Interviewer: We have a 65-residue minibinder against RsfS, the ribosomal silencing factor of Gammaproteobacteria.

The target sequence is: MAALVVAAVDDRKGVDPVALDVSELTELTDTMVIVTGTSNRHVKAIVDNVLVAAKRSGAEILGTEGREQNDWVLIDLADVVVHVMSTEARRFYDLERLWEQPEQSVGQASASKAGAQDGSLSH

The starting design is: NLEKFFKKAIPGLYILHSFYMSRLKASGGKNADRIIKEYEKTKKKFIEILEEKFKEELEKELKNQ

Computed backbone of the complex, before any changes:
Amino acid sequence: MAALVVAAVDDRKGVDPVALDVSELTELTDTMVIVTGTSNRHVKAIVDNVLVAAKRSGAEILGTEGREQNDWVLIDLADVVVHVMSTEARRFYDLERLWEQPEQSVGQASASKAGAQDGSLSH
Amino acid sequence: NLEKFFKKAIPGLYILHSFYMSRLKASGGKNADRIIKEYEKTKKKFIEILEEKFKEELEKELKNQ
Repeated sequence: MAALVVAAVDDRKGVDPVALDVSELTELTDTMVIVTGTSNRHVKAIVDNVLVAAKRSGAEILGTEGREQNDWVLIDLADVVVHVMSTEARRFYDLERLWEQPEQSVGQASASKAGAQDGSLSH
Repeated sequence: NLEKFFKKAIPGLYILHSFYMSRLKASGGKNADRIIKEYEKTKKKFIEILEEKFKEELEKELKNQ
């Protein structure tokens, strides 16, 4: 599936395509394909070709979002999720940060809770 | 120029929400807890990115009179 998607993207001259293995970062999909269109019209052209290629292969299309604006379009092909984005949208959303599952814990609670628990004062 | 920020933020939130809702429907209720937990994590991160962008636009607006 990912190779078919990349070929369809390349056929419409998508800019800076990347295919990311996210299978260890999320359970929802295996591969994330991100590509840039240089205009909303170019985004639409890439999206349309990916959808045509997926349909001709008999692939399952779970959903397509963002086609009204062709600024960030998400194509859900189950095992592959495709993001076709304008240059500005790709920079603005920074999608790799969204699926950066391991986060450094930032304690919202200060360490103050240690001595204040609570029922220890009411022995 | 906060209007330009919201022209990105609002559709972006809809795209993210719609993806997870579509996955919930496709699951038929199975794995719903996992999908919801992943949605909550991703949404939190997305809101953090939006807060950074909002702050940048607000600072520009305060400097440009």

How does it sit?

Designer: Two helices lie against the target. In the first, Ile15 and Phe19 cover target strand residues including Trp72, Leu74 and Val81, while Arg23 pairs with target Asp76. The second runs from target Leu28 past Leu98 to Phe92. All structures and outcomes here come from computation, not from experimental measurement. Each variant is compared with the template, the best design so far.

Interviewer: What happens with lysine 8 to methionine, proline 11 to arginine and serine 18 to asparagine?

Designer: That gives a better predicted binder, which becomes the template. Met8 gives up a salt bridge to target Asp71. Arg11, where proline only touched target Gln69, pairs with Asp71 and Glu68 and bonds to the Gly66 backbone. Asn18 adds a hydrogen bond to target Glu65. Removing proline may also steady the first helix, but the contributions cannot be separated.

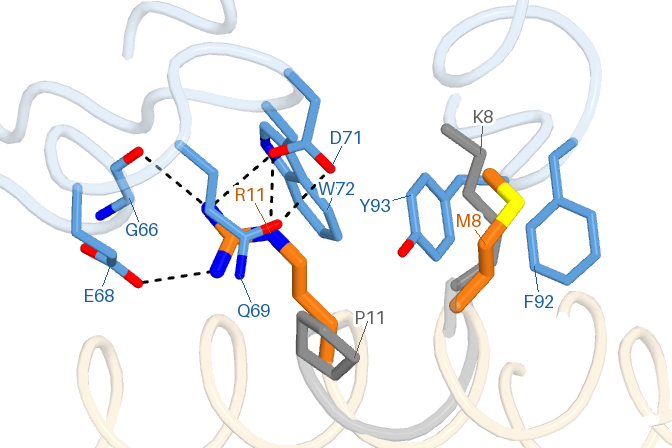
Lysine 8 to methionine and proline 11 to arginine near target Glu68, Asp71 and Phe92, with old side chains gray, new ones orange and target residues blue. The close-ups each come from a single predicted structure, whose polar contacts are dashed; the text follows the consensus of the predictions, so the two can differ.

Interviewer: And methionine 8 to phenylalanine, glutamate 38 to histidine and lysine 53 to glutamate?

Designer: The variant is a poorer predicted binder. Phe8 adds packing against target Tyr93 and Glu53 still touches Phe92, but His38, in the second helix, loses hydrogen bonds to target Thr26 and Glu27, which may outweigh the gain.

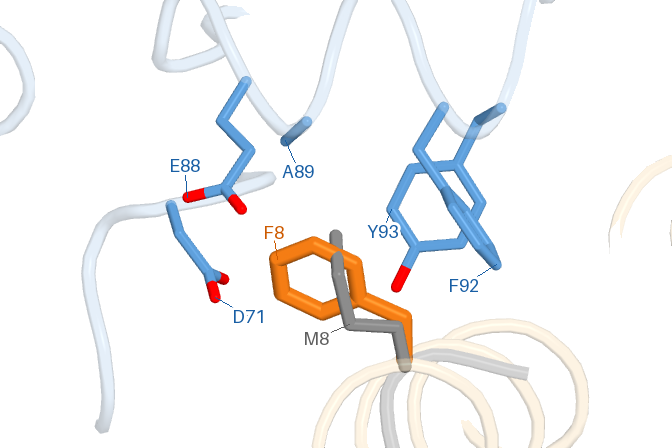
Methionine 8 to phenylalanine beside target Glu88, Phe92 and Tyr93.

Interviewer: What about isoleucine 15 to tryptophan, glutamate 38 to arginine and leucine 50 to phenylalanine?

Designer: A far poorer predicted binder results, with no reliable placement to interpret. The template's Ile15 rests on target Trp72 and Leu74, and its Leu50 on Phe92, so larger rings may not fit.

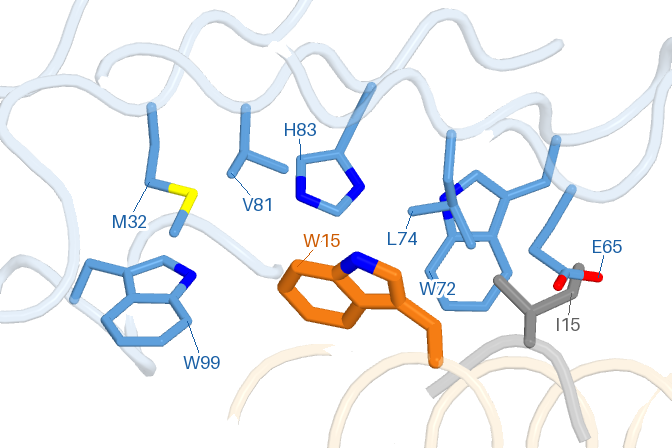
Isoleucine 15 to tryptophan with target Glu65, Trp72 and Leu74.

Interviewer: Glutamate 38 to proline alone?

Designer: It makes a poorer predicted binder. Proline still touches target Leu28 but loses the hydrogen bonds to that loop. Their loss, helix strain or both could be responsible.

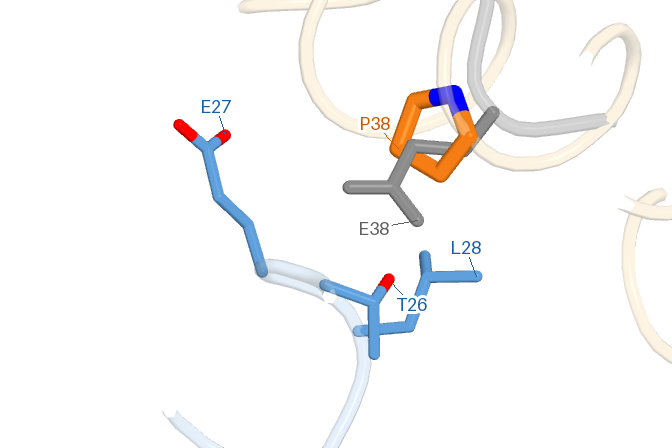
Glutamate 38 to proline beside target Thr26, Glu27 and Leu28.

Interviewer: How about arginine 11 to tyrosine, isoleucine 15 to phenylalanine and asparagine 18 to valine?

Designer: This is a poorer predicted binder. Phe15 extends its packing to target Glu65 and Gly66, but Tyr11 only grazes the target, without arginine's salt bridges, and Val18 cannot hydrogen-bond to Glu65. This acidic patch seems to prefer polar partners.

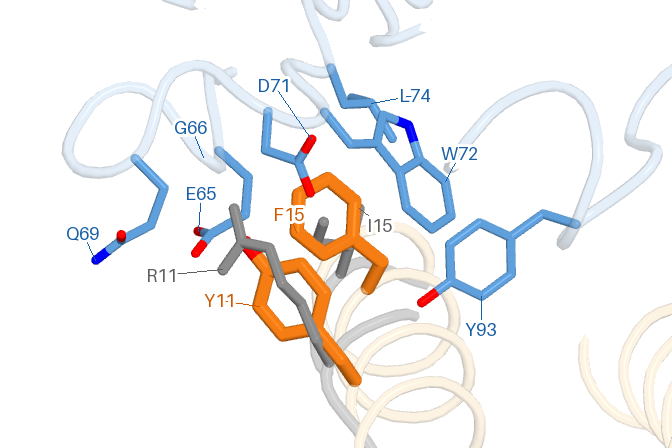
Arginine 11 to tyrosine and isoleucine 15 to phenylalanine near target Glu65, Asp71 and Trp72.

Interviewer: Glycine 12 to leucine, asparagine 18 to tyrosine and lysine 45 to tyrosine?

Designer: Together they make a far poorer predicted binder. Leu12 puts bulk against target Trp72 and Tyr93 where there was no side chain, possibly explaining why the binder shifts. Tyr18 trades the bond to target Glu65 for one to the Thr64 backbone, while Tyr45 stays on Leu98.

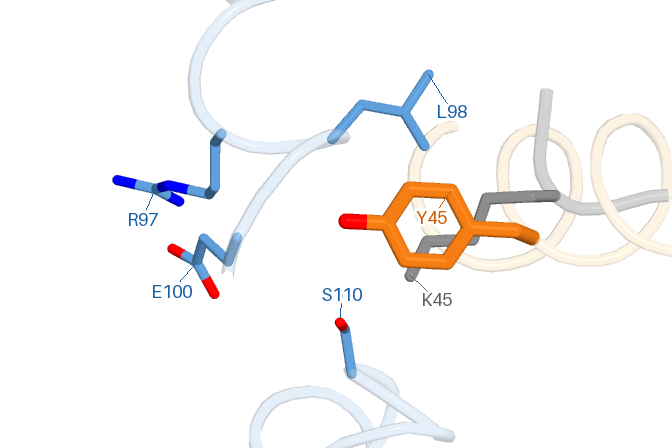
Lysine 45 to tyrosine near target Arg97 and Leu98.

Interviewer: What of arginine 11 to lysine, leucine 16 to methionine and glutamate 38 to serine?

Designer: The result is a poorer predicted binder. Lys11 keeps the salt bridge to target Asp71 but loses Glu68 and Gly66. Met16 leaves target Trp72, and the short Ser38 makes none of glutamate's hydrogen bonds. Any of these could matter.

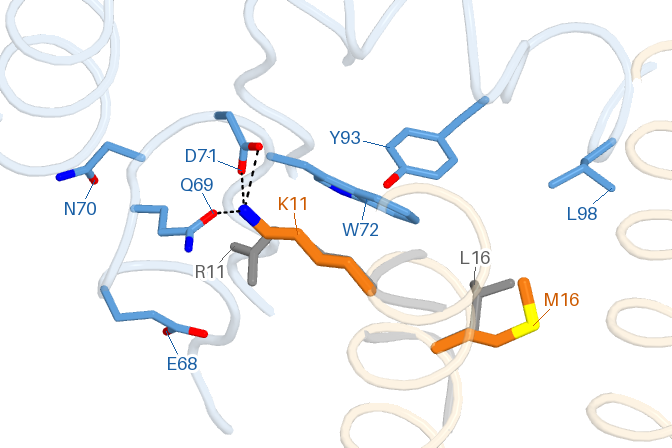
Arginine 11 to lysine and leucine 16 to methionine near target Asp71, Trp72 and Leu98.

Interviewer: Arginine 11 to tyrosine, asparagine 18 to histidine and glutamate 38 to serine?

Designer: That is also a poorer predicted binder. The new residues touch target Gln69, Glu65 and Leu28 respectively, but their predecessors' salt bridges and hydrogen bonds are gone. Contact alone apparently cannot replace them.

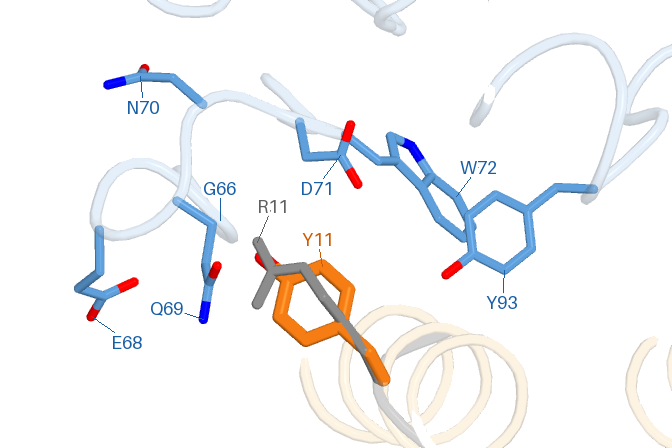
Arginine 11 to tyrosine beside target Glu68, Gln69 and Asp71.

Interviewer: And glycine 12 to leucine, asparagine 18 to lysine and glutamate 52 to aspartate?

Designer: They yield a far poorer predicted binder. Asp52 preserves the salt bridge to target Arg97, while Lys18 loses the hydrogen bond to Glu65. Leu12 again presses on target Trp72 and Tyr93, and binder Leu16 and Phe46 lose contact with those respective rings, suggesting crowding.

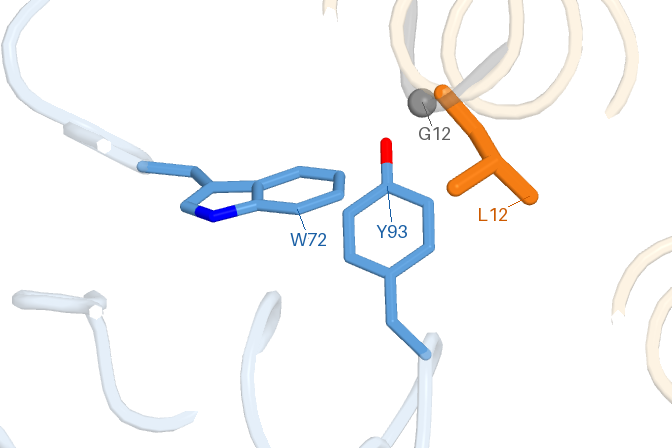
Glycine 12 to leucine against target Trp72 and Tyr93.

Interviewer: Arginine 11 to lysine, leucine 16 to methionine and asparagine 18 to serine?

Designer: This combination is a poorer predicted binder. Lys11 bonds to target Gln69 and Asp71 but misses Glu68 and Gly66, perhaps because it lacks arginine's broad, branched tip. Met16 loses target Trp72, and Ser18 the bond to Glu65.

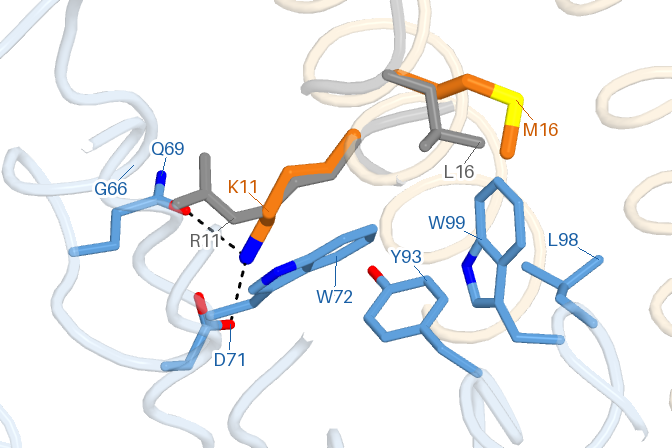
Arginine 11 to lysine and leucine 16 to methionine near target Gln69, Asp71 and Trp72.

Interviewer: What does lysine 53 to arginine do?

Designer: It produces a better predicted binder, the new template. Lysine simply lay against target Phe92; arginine also hydrogen-bonds to the backbone of target Arg91 and Phe92. Those bonds probably outweigh the like charge of nearby target Arg97 and the loss of binder Gly12's backbone bond to Tyr93.

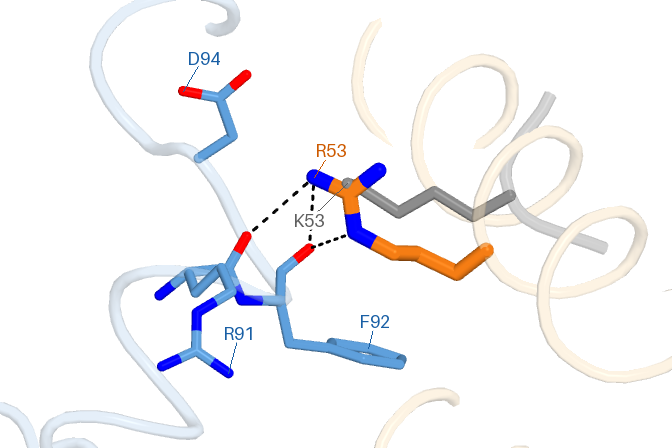
Lysine 53 to arginine beside target Arg91, Phe92 and Asp94.

Interviewer: Glycine 12 to methionine, arginine 23 to tyrosine and arginine 53 to valine?

Designer: The variant is a far poorer predicted binder, and its position on the target is uncertain. It adds bulk at position 12 and removes arginines that held target Asp76 and the backbone at Leu28, Ala78, Arg91 and Phe92. Each mutation is a plausible cause.

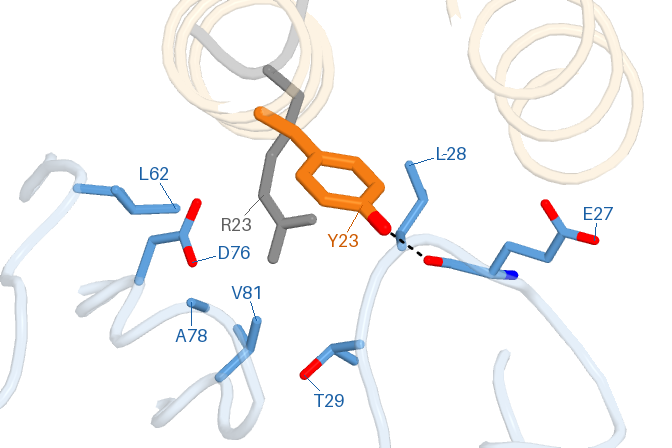
Arginine 23 to tyrosine with target Leu28, Asp76 and Ala78.

Interviewer: Threonine 42 to tryptophan?

Designer: It gives a poorer predicted binder. Threonine only skimmed target Leu98 and Trp99, whereas tryptophan packs against both and Leu25. However, binder Leu16 loses target Trp72 and binder Ile49 loses Arg97, so the large ring may disturb the surrounding fit.

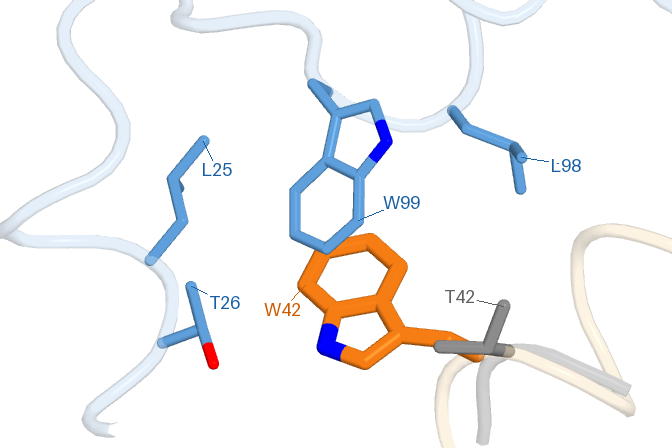
Threonine 42 to tryptophan among target Leu25, Leu98 and Trp99.

Interviewer: And phenylalanine 19 to tyrosine?

Designer: Predicted binding is about the same, so the template stays. Either ring covers target Leu74, Asp76 and Val81, and the hydroxyl gains no bond.

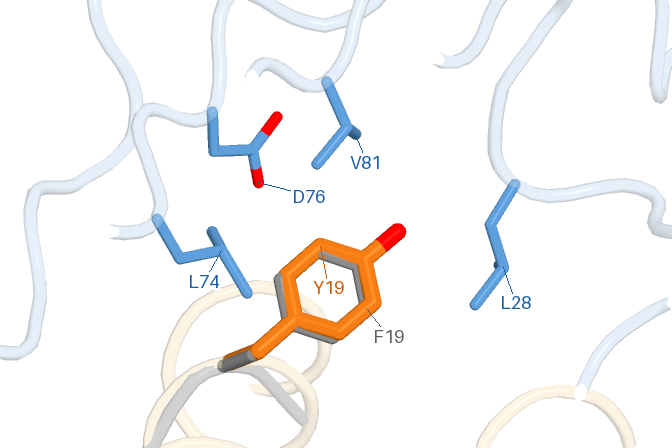
Phenylalanine 19 to tyrosine against target Leu74, Asp76 and Val81.

Interviewer: What about methionine 8 to lysine, phenylalanine 19 to tyrosine and arginine 34 to lysine?

Designer: This is a comparable predicted binder and is not kept. Lys8 gains a salt bridge to target Glu88 as binder Lys4 loses its own, possibly an even exchange. Tyr19 packs as phenylalanine does, and Lys34 maintains the pairing with target Glu27.

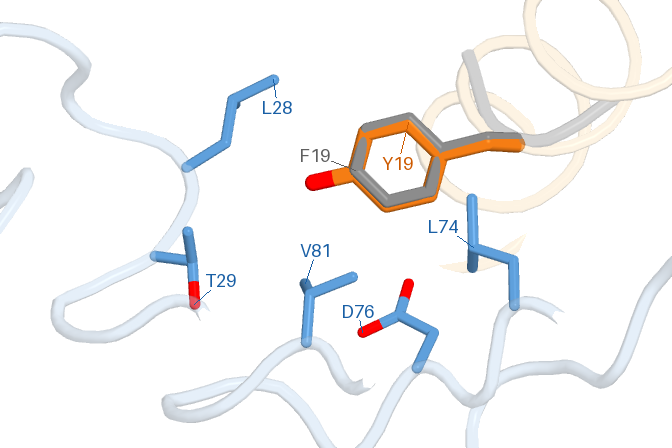
Phenylalanine 19 to tyrosine near target Leu28, Leu74 and Val81.

Interviewer: Lysine 41 to histidine, threonine 42 to tryptophan and arginine 53 to valine?

Designer: Here we get a far poorer predicted binder. Neither residue at position 41 makes lasting contact. Trp42, unfavorable alone, again meets target Leu25, Leu98 and Trp99. Val53 loses the backbone bonds to target Arg91 and Phe92, which probably adds to the cost.

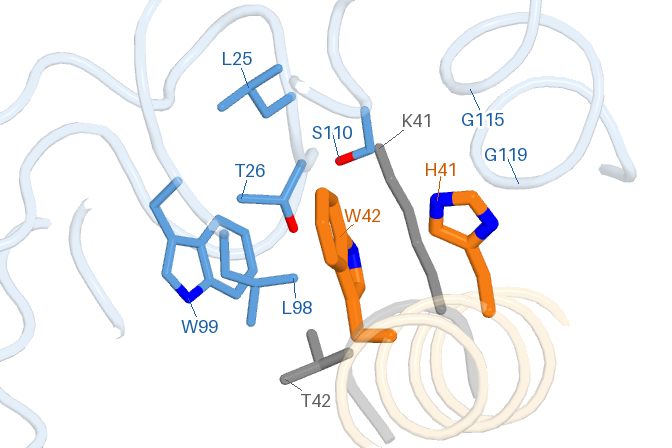
Threonine 42 to tryptophan and lysine 41 to histidine with target Leu25, Leu98 and Trp99.

Interviewer: Glutamate 38 to asparagine, phenylalanine 46 to methionine and arginine 53 to tyrosine?

Designer: That too is a far poorer predicted binder. Asn38 still bonds to target Thr26, and Met46 keeps phenylalanine's partners, Trp72, Tyr93 and Leu98. Tyr53 touches target Phe92 without arginine's backbone bonds, the clearest loss, though not an isolated one.

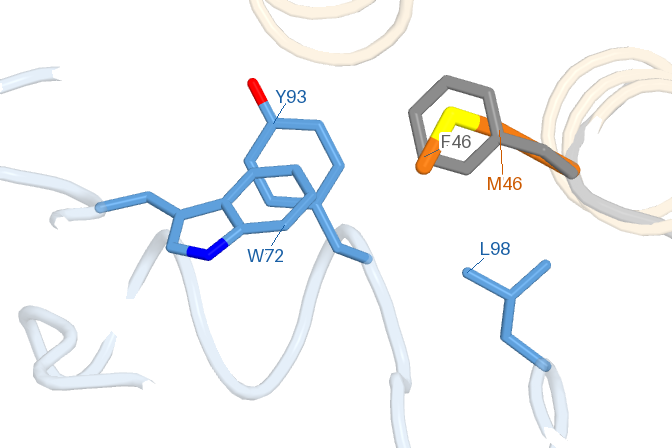
Phenylalanine 46 to methionine among target Trp72, Tyr93 and Leu98.

Interviewer: How about phenylalanine 19 to tyrosine, threonine 42 to valine and phenylalanine 46 to leucine?

Designer: This variant is a better predicted binder and becomes the template. Val42, similar in size to threonine but nonpolar, settles against target Leu98 and Trp99. Leu46 keeps only Leu98, and Tyr19's contacts are unchanged. Binder Leu16 moves from target Trp72 to Trp99, which also gains a hydrogen bond with binder Tyr20. Since Tyr19 alone is neutral, repacking around Trp99 is a plausible reason, but no single mutation can take the credit.

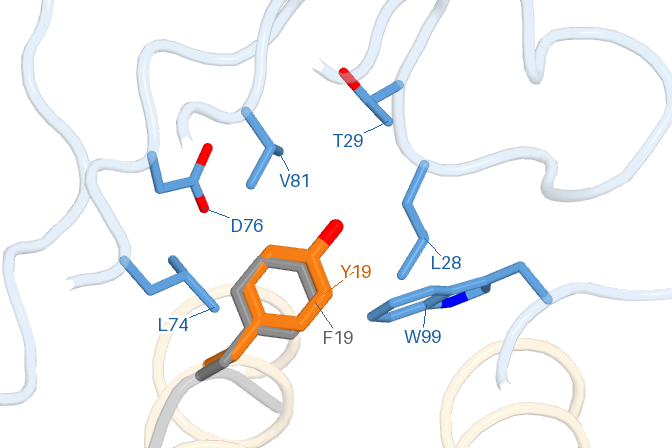
Phenylalanine 19 to tyrosine with target Leu74, Asp76, Val81 and Trp99.

Interviewer: Which design is best overall?

Designer: That one, a far better predicted binder than the start, with a confidently modelled interface. It carries Met8, Arg11, Asn18, Tyr19, Val42, Leu46 and Arg53.

Its sequence is: NLEKFFKMAIRGLYILHNYYMSRLKASGGKNADRIIKEYEKVKKKLIEILEERFKEELEKELKNQ

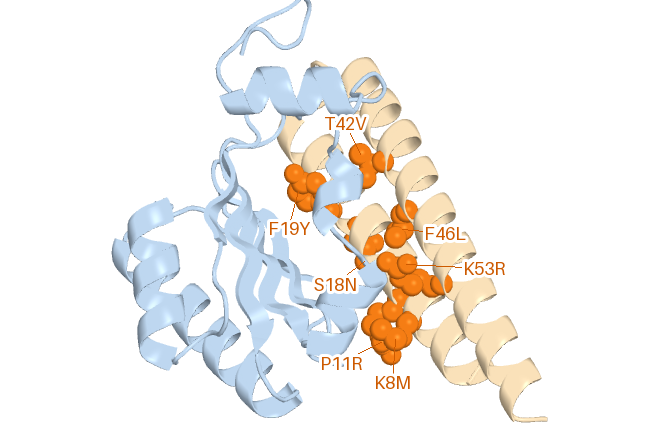
The final complex, with the target pale blue, the binder pale orange and side chains that differ from the start as orange spheres.

Interviewer: So what does this target want from a binder?

Designer: The predictions favor a closely fitted hydrophobic center: Ile15 on target Trp72 and Leu74, phenylalanine or tyrosine at 19 over Leu74 and Val81, and modest aliphatic side chains at 16, 42 and 46 around Leu98 and Trp99.

Around it, they favor specific polar partners: Arg11 for target Asp71, Asn18 for Glu65, Arg23 for Asp76 and Glu38 for Thr26. Arg53, bonding to the target backbone at Arg91 and Phe92, has the clearest support, because it improves predicted binding alone.

They disfavor proline at 38 and tryptophan at 42. Combined mutations also suggest keeping glycine at 12, avoiding large rings at 15, and not trading hydrogen bonds for mere contact.